User: The target is the STAS/SEC14 domain-containing protein from Rufibacter, and the binder is a nanobody. All structures and effects on binding discussed here are computed, not measured.
Target sequence: MPIQLPFVYYQSHAFTIQYDEARSLGMAIWRGKFSKSDLQEAFLILIHVIDKYRLTRWLADDRKMKSMSEEERNWVFENVVPALLSGPLRRMAILPSEDAKQVEDIDHLVERAGDLGDFALRNFGSEEEALEWLMQE
Starting nanobody, numbered sequentially along its chain: QVQLQESGGGLVQAGGSLRLSCAASGSTDNIYAMGWYRQAPGKLRELVAAITTGGSAIYADSVKGRFTISRDNAKNTVYLQMNSLKAEDTAVYYCNAKSIVDTETYSYWGQGTQVTVSS
The first trial makes the change V101I in CDR3. Will the target be bound less tightly after it?

Reply: No, about equally tightly, by prediction. Val101 has no steady contact with the target, and neither does Ile101. Nearby, the binder's Ile100 gains packing against the target's Ile45, but that isn't matched by any clear benefit. The parent sequence stays as it was.

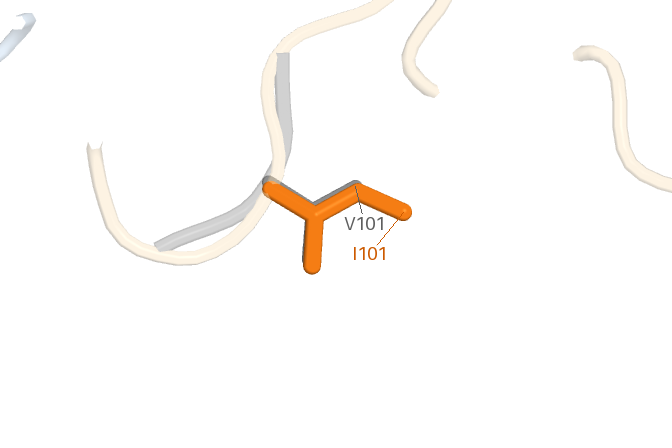
V101I in close-up, with the old side chain gray, the new one orange and target residues blue, though none lies close enough to be drawn. Throughout, dashed lines are the polar contacts of just the one model drawn; some don't hold up in repeat predictions, and the text doesn't count them.

User: Next is Y32R, in CDR1. Is this variant worse at binding the target than the parent sequence?

Reply: Yes, it is predicted to be far worse. In the parent, Tyr32 lies against the target's Leu44, Ile45 and His48. With Arg32 the model finds no arrangement it trusts, so no new contacts can be read. A likely reason is that a charged side chain is a poor replacement for an aromatic one on this largely nonpolar patch. The change is dropped.

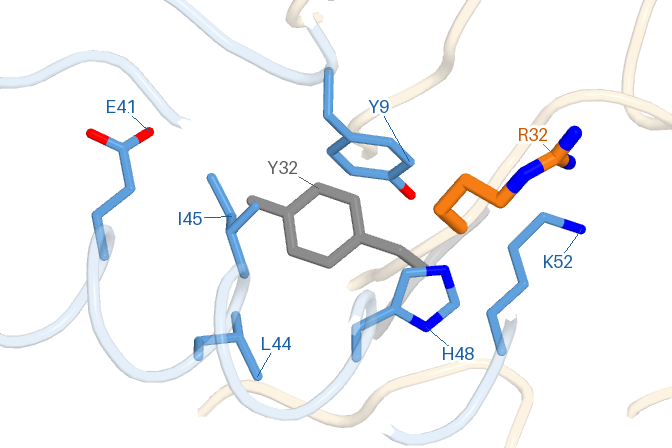
Y32R in close-up, with target residues Tyr9, Glu41, Leu44, Ile45, His48 and Lys52.

User: Now Y59T, in CDR2. Would this variant outcompete the parent sequence for the target?

Reply: Plausibly no; it is predicted to lose. Tyr59 uses its backbone, not its side chain, to hydrogen-bond with the target's Trp75 and Asn79. Thr59 keeps only the bond to Asn79. The lost bond may account for the weaker result, although the contacts don't show why a new side chain disturbs the backbone. Tyr59 is retained.

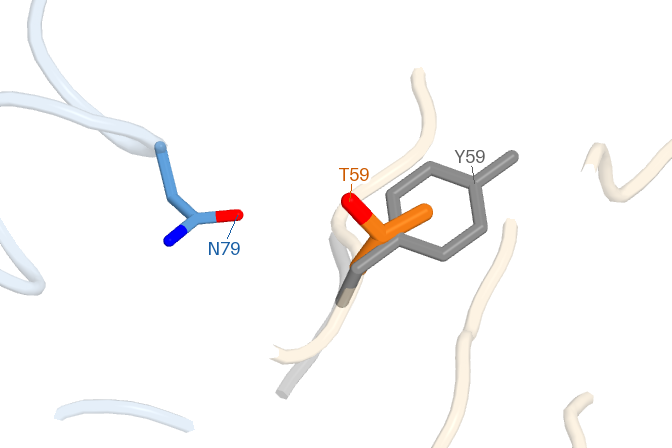
Y59T in close-up, with target residue Asn79.

User: What's the likely effect of I58K, also in CDR2?

Reply: A large loss in predicted binding. Ile58 packs against the target's Leu44, Trp75 and Asn79. Lys58 leaves the model without a trustworthy pose, so its contacts can't be described. The inference is that a positive charge is unwelcome where a nonpolar side chain had been touching Leu44 and Trp75. Ile58 stays.

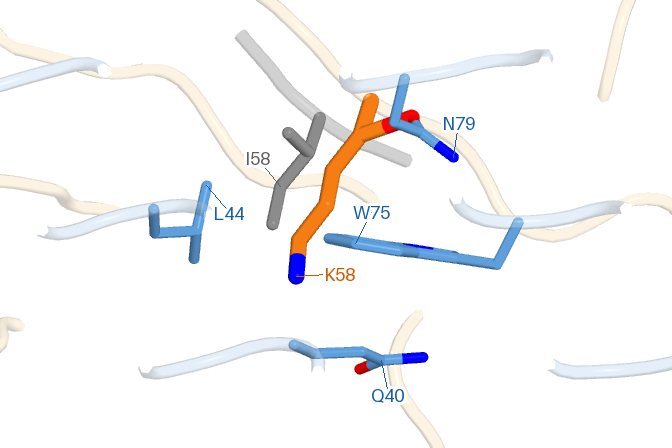
I58K in close-up, with target residues Gln40, Leu44, Trp75 and Asn79.

User: The following trial is T103L, in CDR3. Will the target be bound less tightly?

Reply: Yes, less tightly, according to the prediction. Thr103 packs on the target's Val8, Tyr9 and Tyr10, and its backbone hydrogen-bonds with the backbone of Gln11. Leu103 still meets Val8 and Tyr9 but loses Tyr10 and the Gln11 bond. Those losses probably outweigh the extra nonpolar bulk, even though Ile100 gains contact with Ile45. The parent sequence is unchanged.

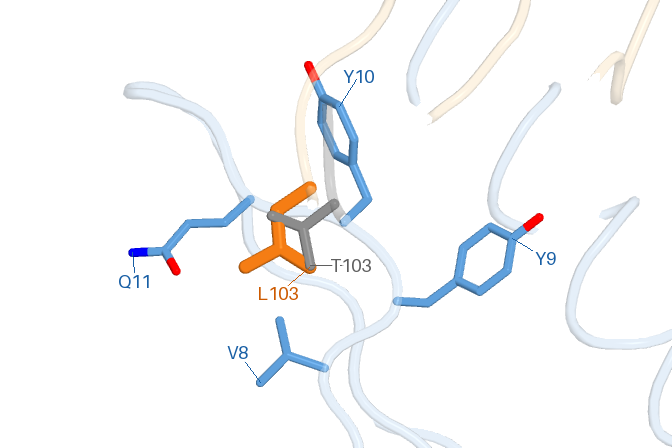
T103L in close-up, with target residues Val8, Tyr9, Tyr10 and Gln11.

User: G54I puts a bulky side chain into CDR2. Is it worse at binding than the parent sequence?

Reply: Yes, it is predicted to be worse. Gly54 makes only marginal contact with the target's Asp51, whereas Ile54 packs against it. Meanwhile, the binder's Lys64 loses its salt bridge with the target's Glu78. A nonpolar side chain gains little from a charged neighbour, so the new contact may not repay the lost one. Gly54 remains.

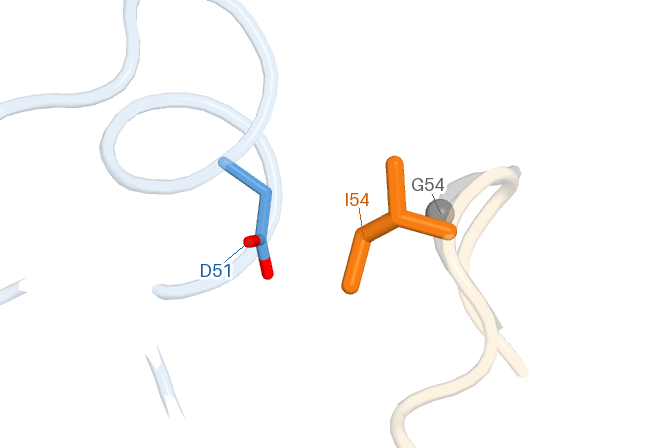
G54I in close-up, with target residue Asp51.

User: S99A trims a CDR3 side chain. Would it outcompete the parent sequence?

Reply: Yes, plausibly it would: predicted binding improves, and S99A is carried forward. Neither Ser99 nor Ala99 has a steady contact with the target, so any benefit is indirect. Elsewhere, Tyr32 gains a hydrogen bond to the target's Glu41, and Ile100 reaches Ile45. The Ile45 contact also appeared with V101I, without a gain, so it is unlikely to be the whole explanation.

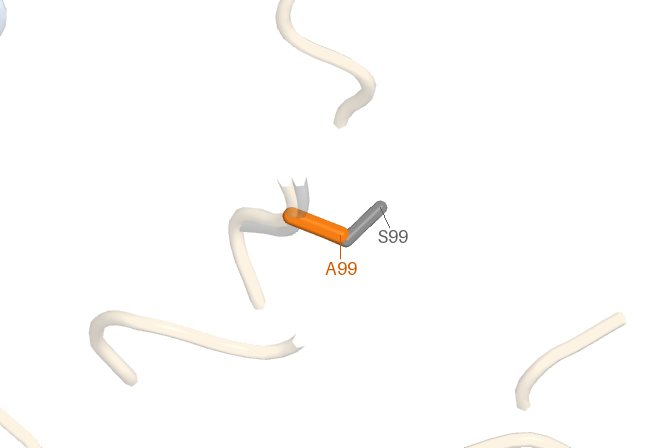
S99A in close-up, with no target residue near enough to be drawn.

User: With Ala99 in the parent sequence, what's the likely effect of Y59V?

Reply: A loss in predicted binding. As with threonine, Val59 keeps the backbone hydrogen bond to the target's Asn79 but not the one to Trp75. Two more hydrogen bonds vanish: Thr53 to His48, and Lys64 to the backbone of Glu78. Together these losses plausibly explain the result. Tyr59 is kept again.

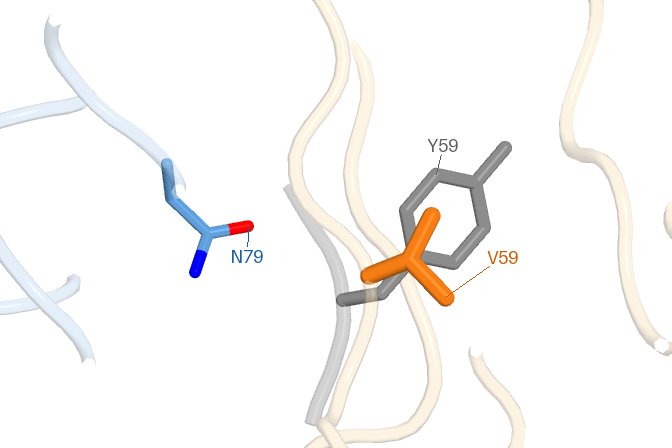
Y59V in close-up, with target residue Asn79.

User: S107D adds a negative charge in CDR3. Will the target be bound less tightly?

Reply: No, more tightly, by prediction, and S107D joins S99A in the parent sequence. The contacts don't explain why. Ser107 has no steady contact, while Asp107 sits near the target's Glu41, a like charge that should be mildly unfavourable. Hydrogen bonds from Tyr32 to Glu41 and from Thr53 to His48 also disappear.

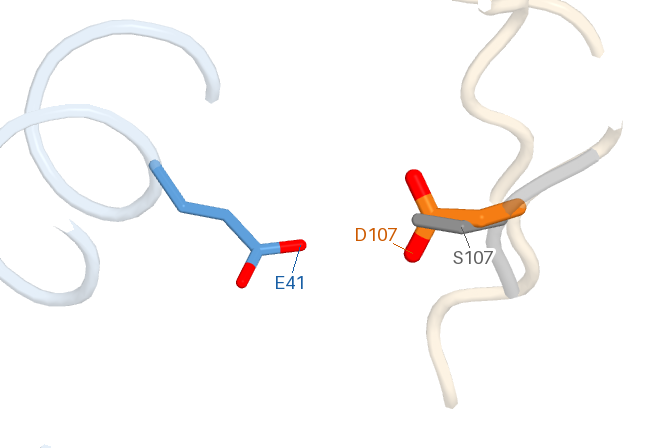
S107D in close-up, with target residue Glu41.

User: I58K returns, now on the parent sequence with Ala99 and Asp107. Is it worse than that parent?

Reply: Yes, again far worse in the prediction. This time a pose can be read, but it has shifted. Lys58 makes only slight contact with the target's Gln40, and Ala33, Leu47 and Ala50 lose their packing on Leu44 or Gln40. Asp29 and Asn30 form new hydrogen bonds, yet these apparently don't make up for the lost nonpolar packing. Ile58 stays.

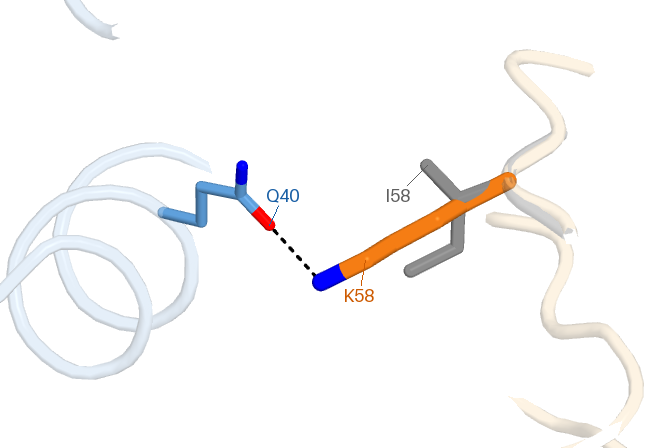
I58K in close-up, with the old binder laid onto the new pose and target residue Gln40.

User: I58T is smaller and uncharged. Would it outcompete the parent sequence?

Reply: Plausibly not; it is predicted to lose by a wide margin. Thr58 still touches the target's Trp75 and Asn79 but no longer Leu44, and Ala33 and Lys98 lose Leu44 too. Gains elsewhere include a Lys64 salt bridge with Glu78. The likely weakness is a shorter, more polar side chain that leaves Leu44 poorly covered. The change is not kept.

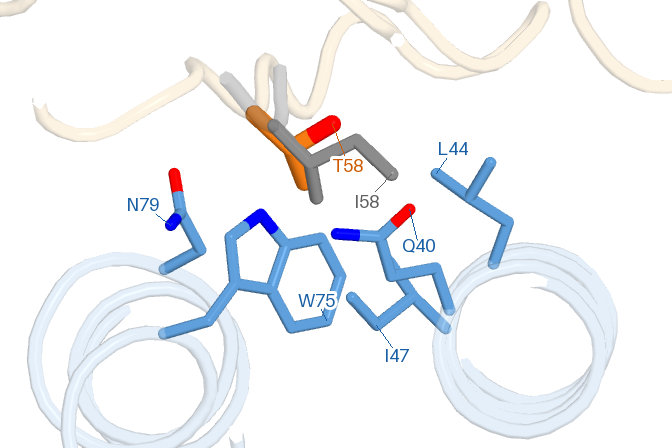
I58T in close-up, with target residues Gln40, Leu44, Ile47, Trp75 and Asn79.

User: And I58R: what's its likely effect?

Reply: A large loss in predicted binding. Arg58 gives up Leu44, Trp75 and Asn79 for a faint contact with Gln40, and packing by Ala33, Leu47 and Ala50 goes as well. New hydrogen bonds from Asn30 and Tyr32 don't rescue it. As with lysine, charge appears to be the problem. Ile58 holds its place.

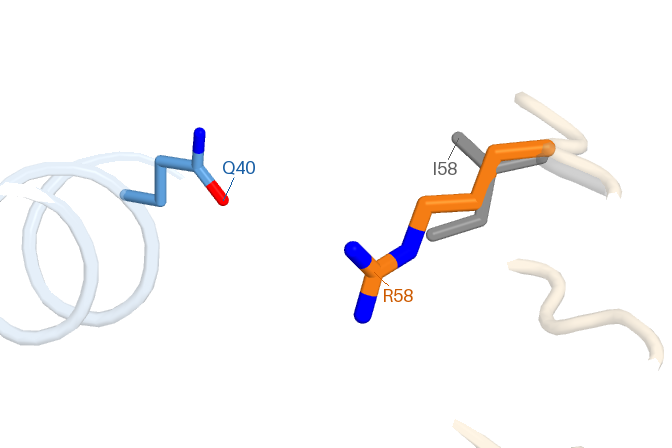
I58R in close-up, with the old binder laid onto the new pose and target residue Gln40.

User: I100V slightly shortens a CDR3 side chain. Will the target be bound less tightly?

Reply: No, about equally tightly, as predicted. Ile100 packs on the target's Tyr9, Tyr10 and Ile45; Val100 keeps only Tyr9. Since valine is also nonpolar, the remaining contact may be enough, but the contacts alone would have suggested some loss. The parent sequence keeps Ile100.

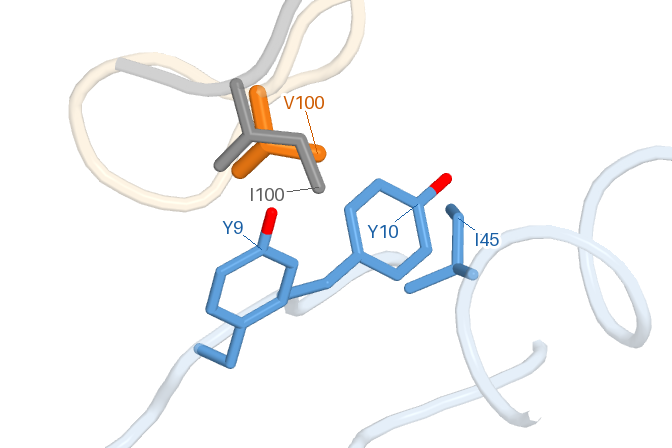
I100V in close-up, with target residues Tyr9, Tyr10 and Ile45.

User: T105L is another CDR3 change. Is it worse than the parent sequence?

Reply: No, it is predicted to be better, and it is carried forward. Thr105 packs on the target's Tyr10; Leu105 packs on both Tyr10 and Glu41. The binder's Lys98 also gains a salt bridge with Glu41. Broader nonpolar contact and the pairing of opposite charges probably both help, though their shares can't be separated.

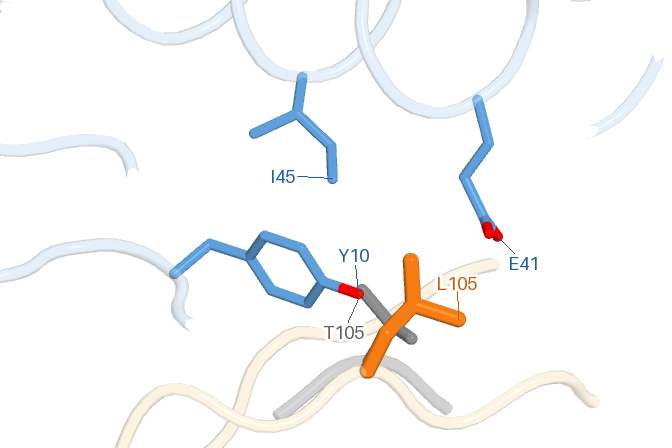
T105L in close-up, with target residues Tyr10, Glu41 and Ile45.

User: I58L is tried on this updated parent. Would it outcompete it?

Reply: Plausibly not; the two look evenly matched in the prediction. Leu58 keeps Leu44, Trp75 and Asn79 and adds Ile47, while Lys64 loses its packing on Glu78. Leucine is as nonpolar as isoleucine and similar in size, which fits the tie. Ile58 is retained.

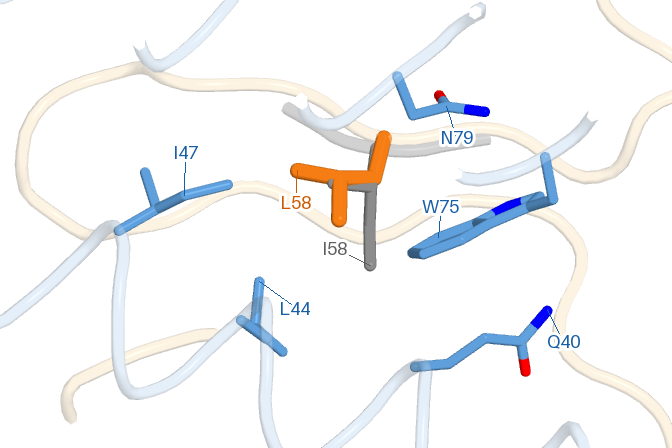
I58L in close-up, with target residues Gln40, Leu44, Ile47, Trp75 and Asn79.

User: Which design comes out best overall?

Reply: The parent sequence carrying S99A/S107D/T105L, which is predicted to bind far better than the starting nanobody.
Best design: QVQLQESGGGLVQAGGSLRLSCAASGSTDNIYAMGWYRQAPGKLRELVAAITTGGSAIYADSVKGRFTISRDNAKNTVYLQMNSLKAEDTAVYYCNAKAIVDTELYDYWGQGTQVTVSS

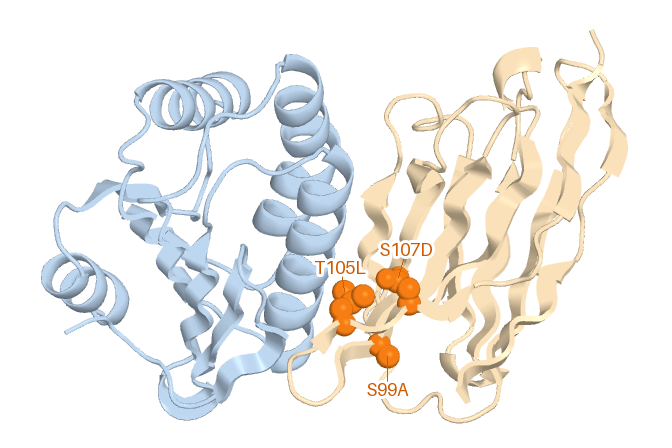
The whole complex, with the target pale blue, the binder pale orange, and the changed side chains at 99, 105 and 107 as orange spheres.

User: So what does this target want from a binder?

Reply: The predictions favor a nonpolar core around the target's Leu44 and Trp75. Position 58 carries much of it: isoleucine and leucine serve equally well, while threonine, lysine and arginine all cost heavily. Tyr32 covers Leu44, Ile45 and His48, and arginine there is to be avoided.

In CDR3, position 100 accepts isoleucine or valine beside Tyr9. Thr103 is preferred to leucine, keeping its contact with Tyr10 and its backbone bond to Gln11. Leucine at 105 suits Tyr10 and Glu41.

Position 59 works through its backbone, yet tyrosine is favored over threonine or valine, both of which lose the bond to Trp75. Glycine is favored over isoleucine at 54. The target's acidic Glu41 and Glu78 offer partners for Lys98 and Lys64.

Alanine at 99 and aspartate at 107 are also favored, but for reasons the contacts leave unclear, so they are weaker guides to general rules.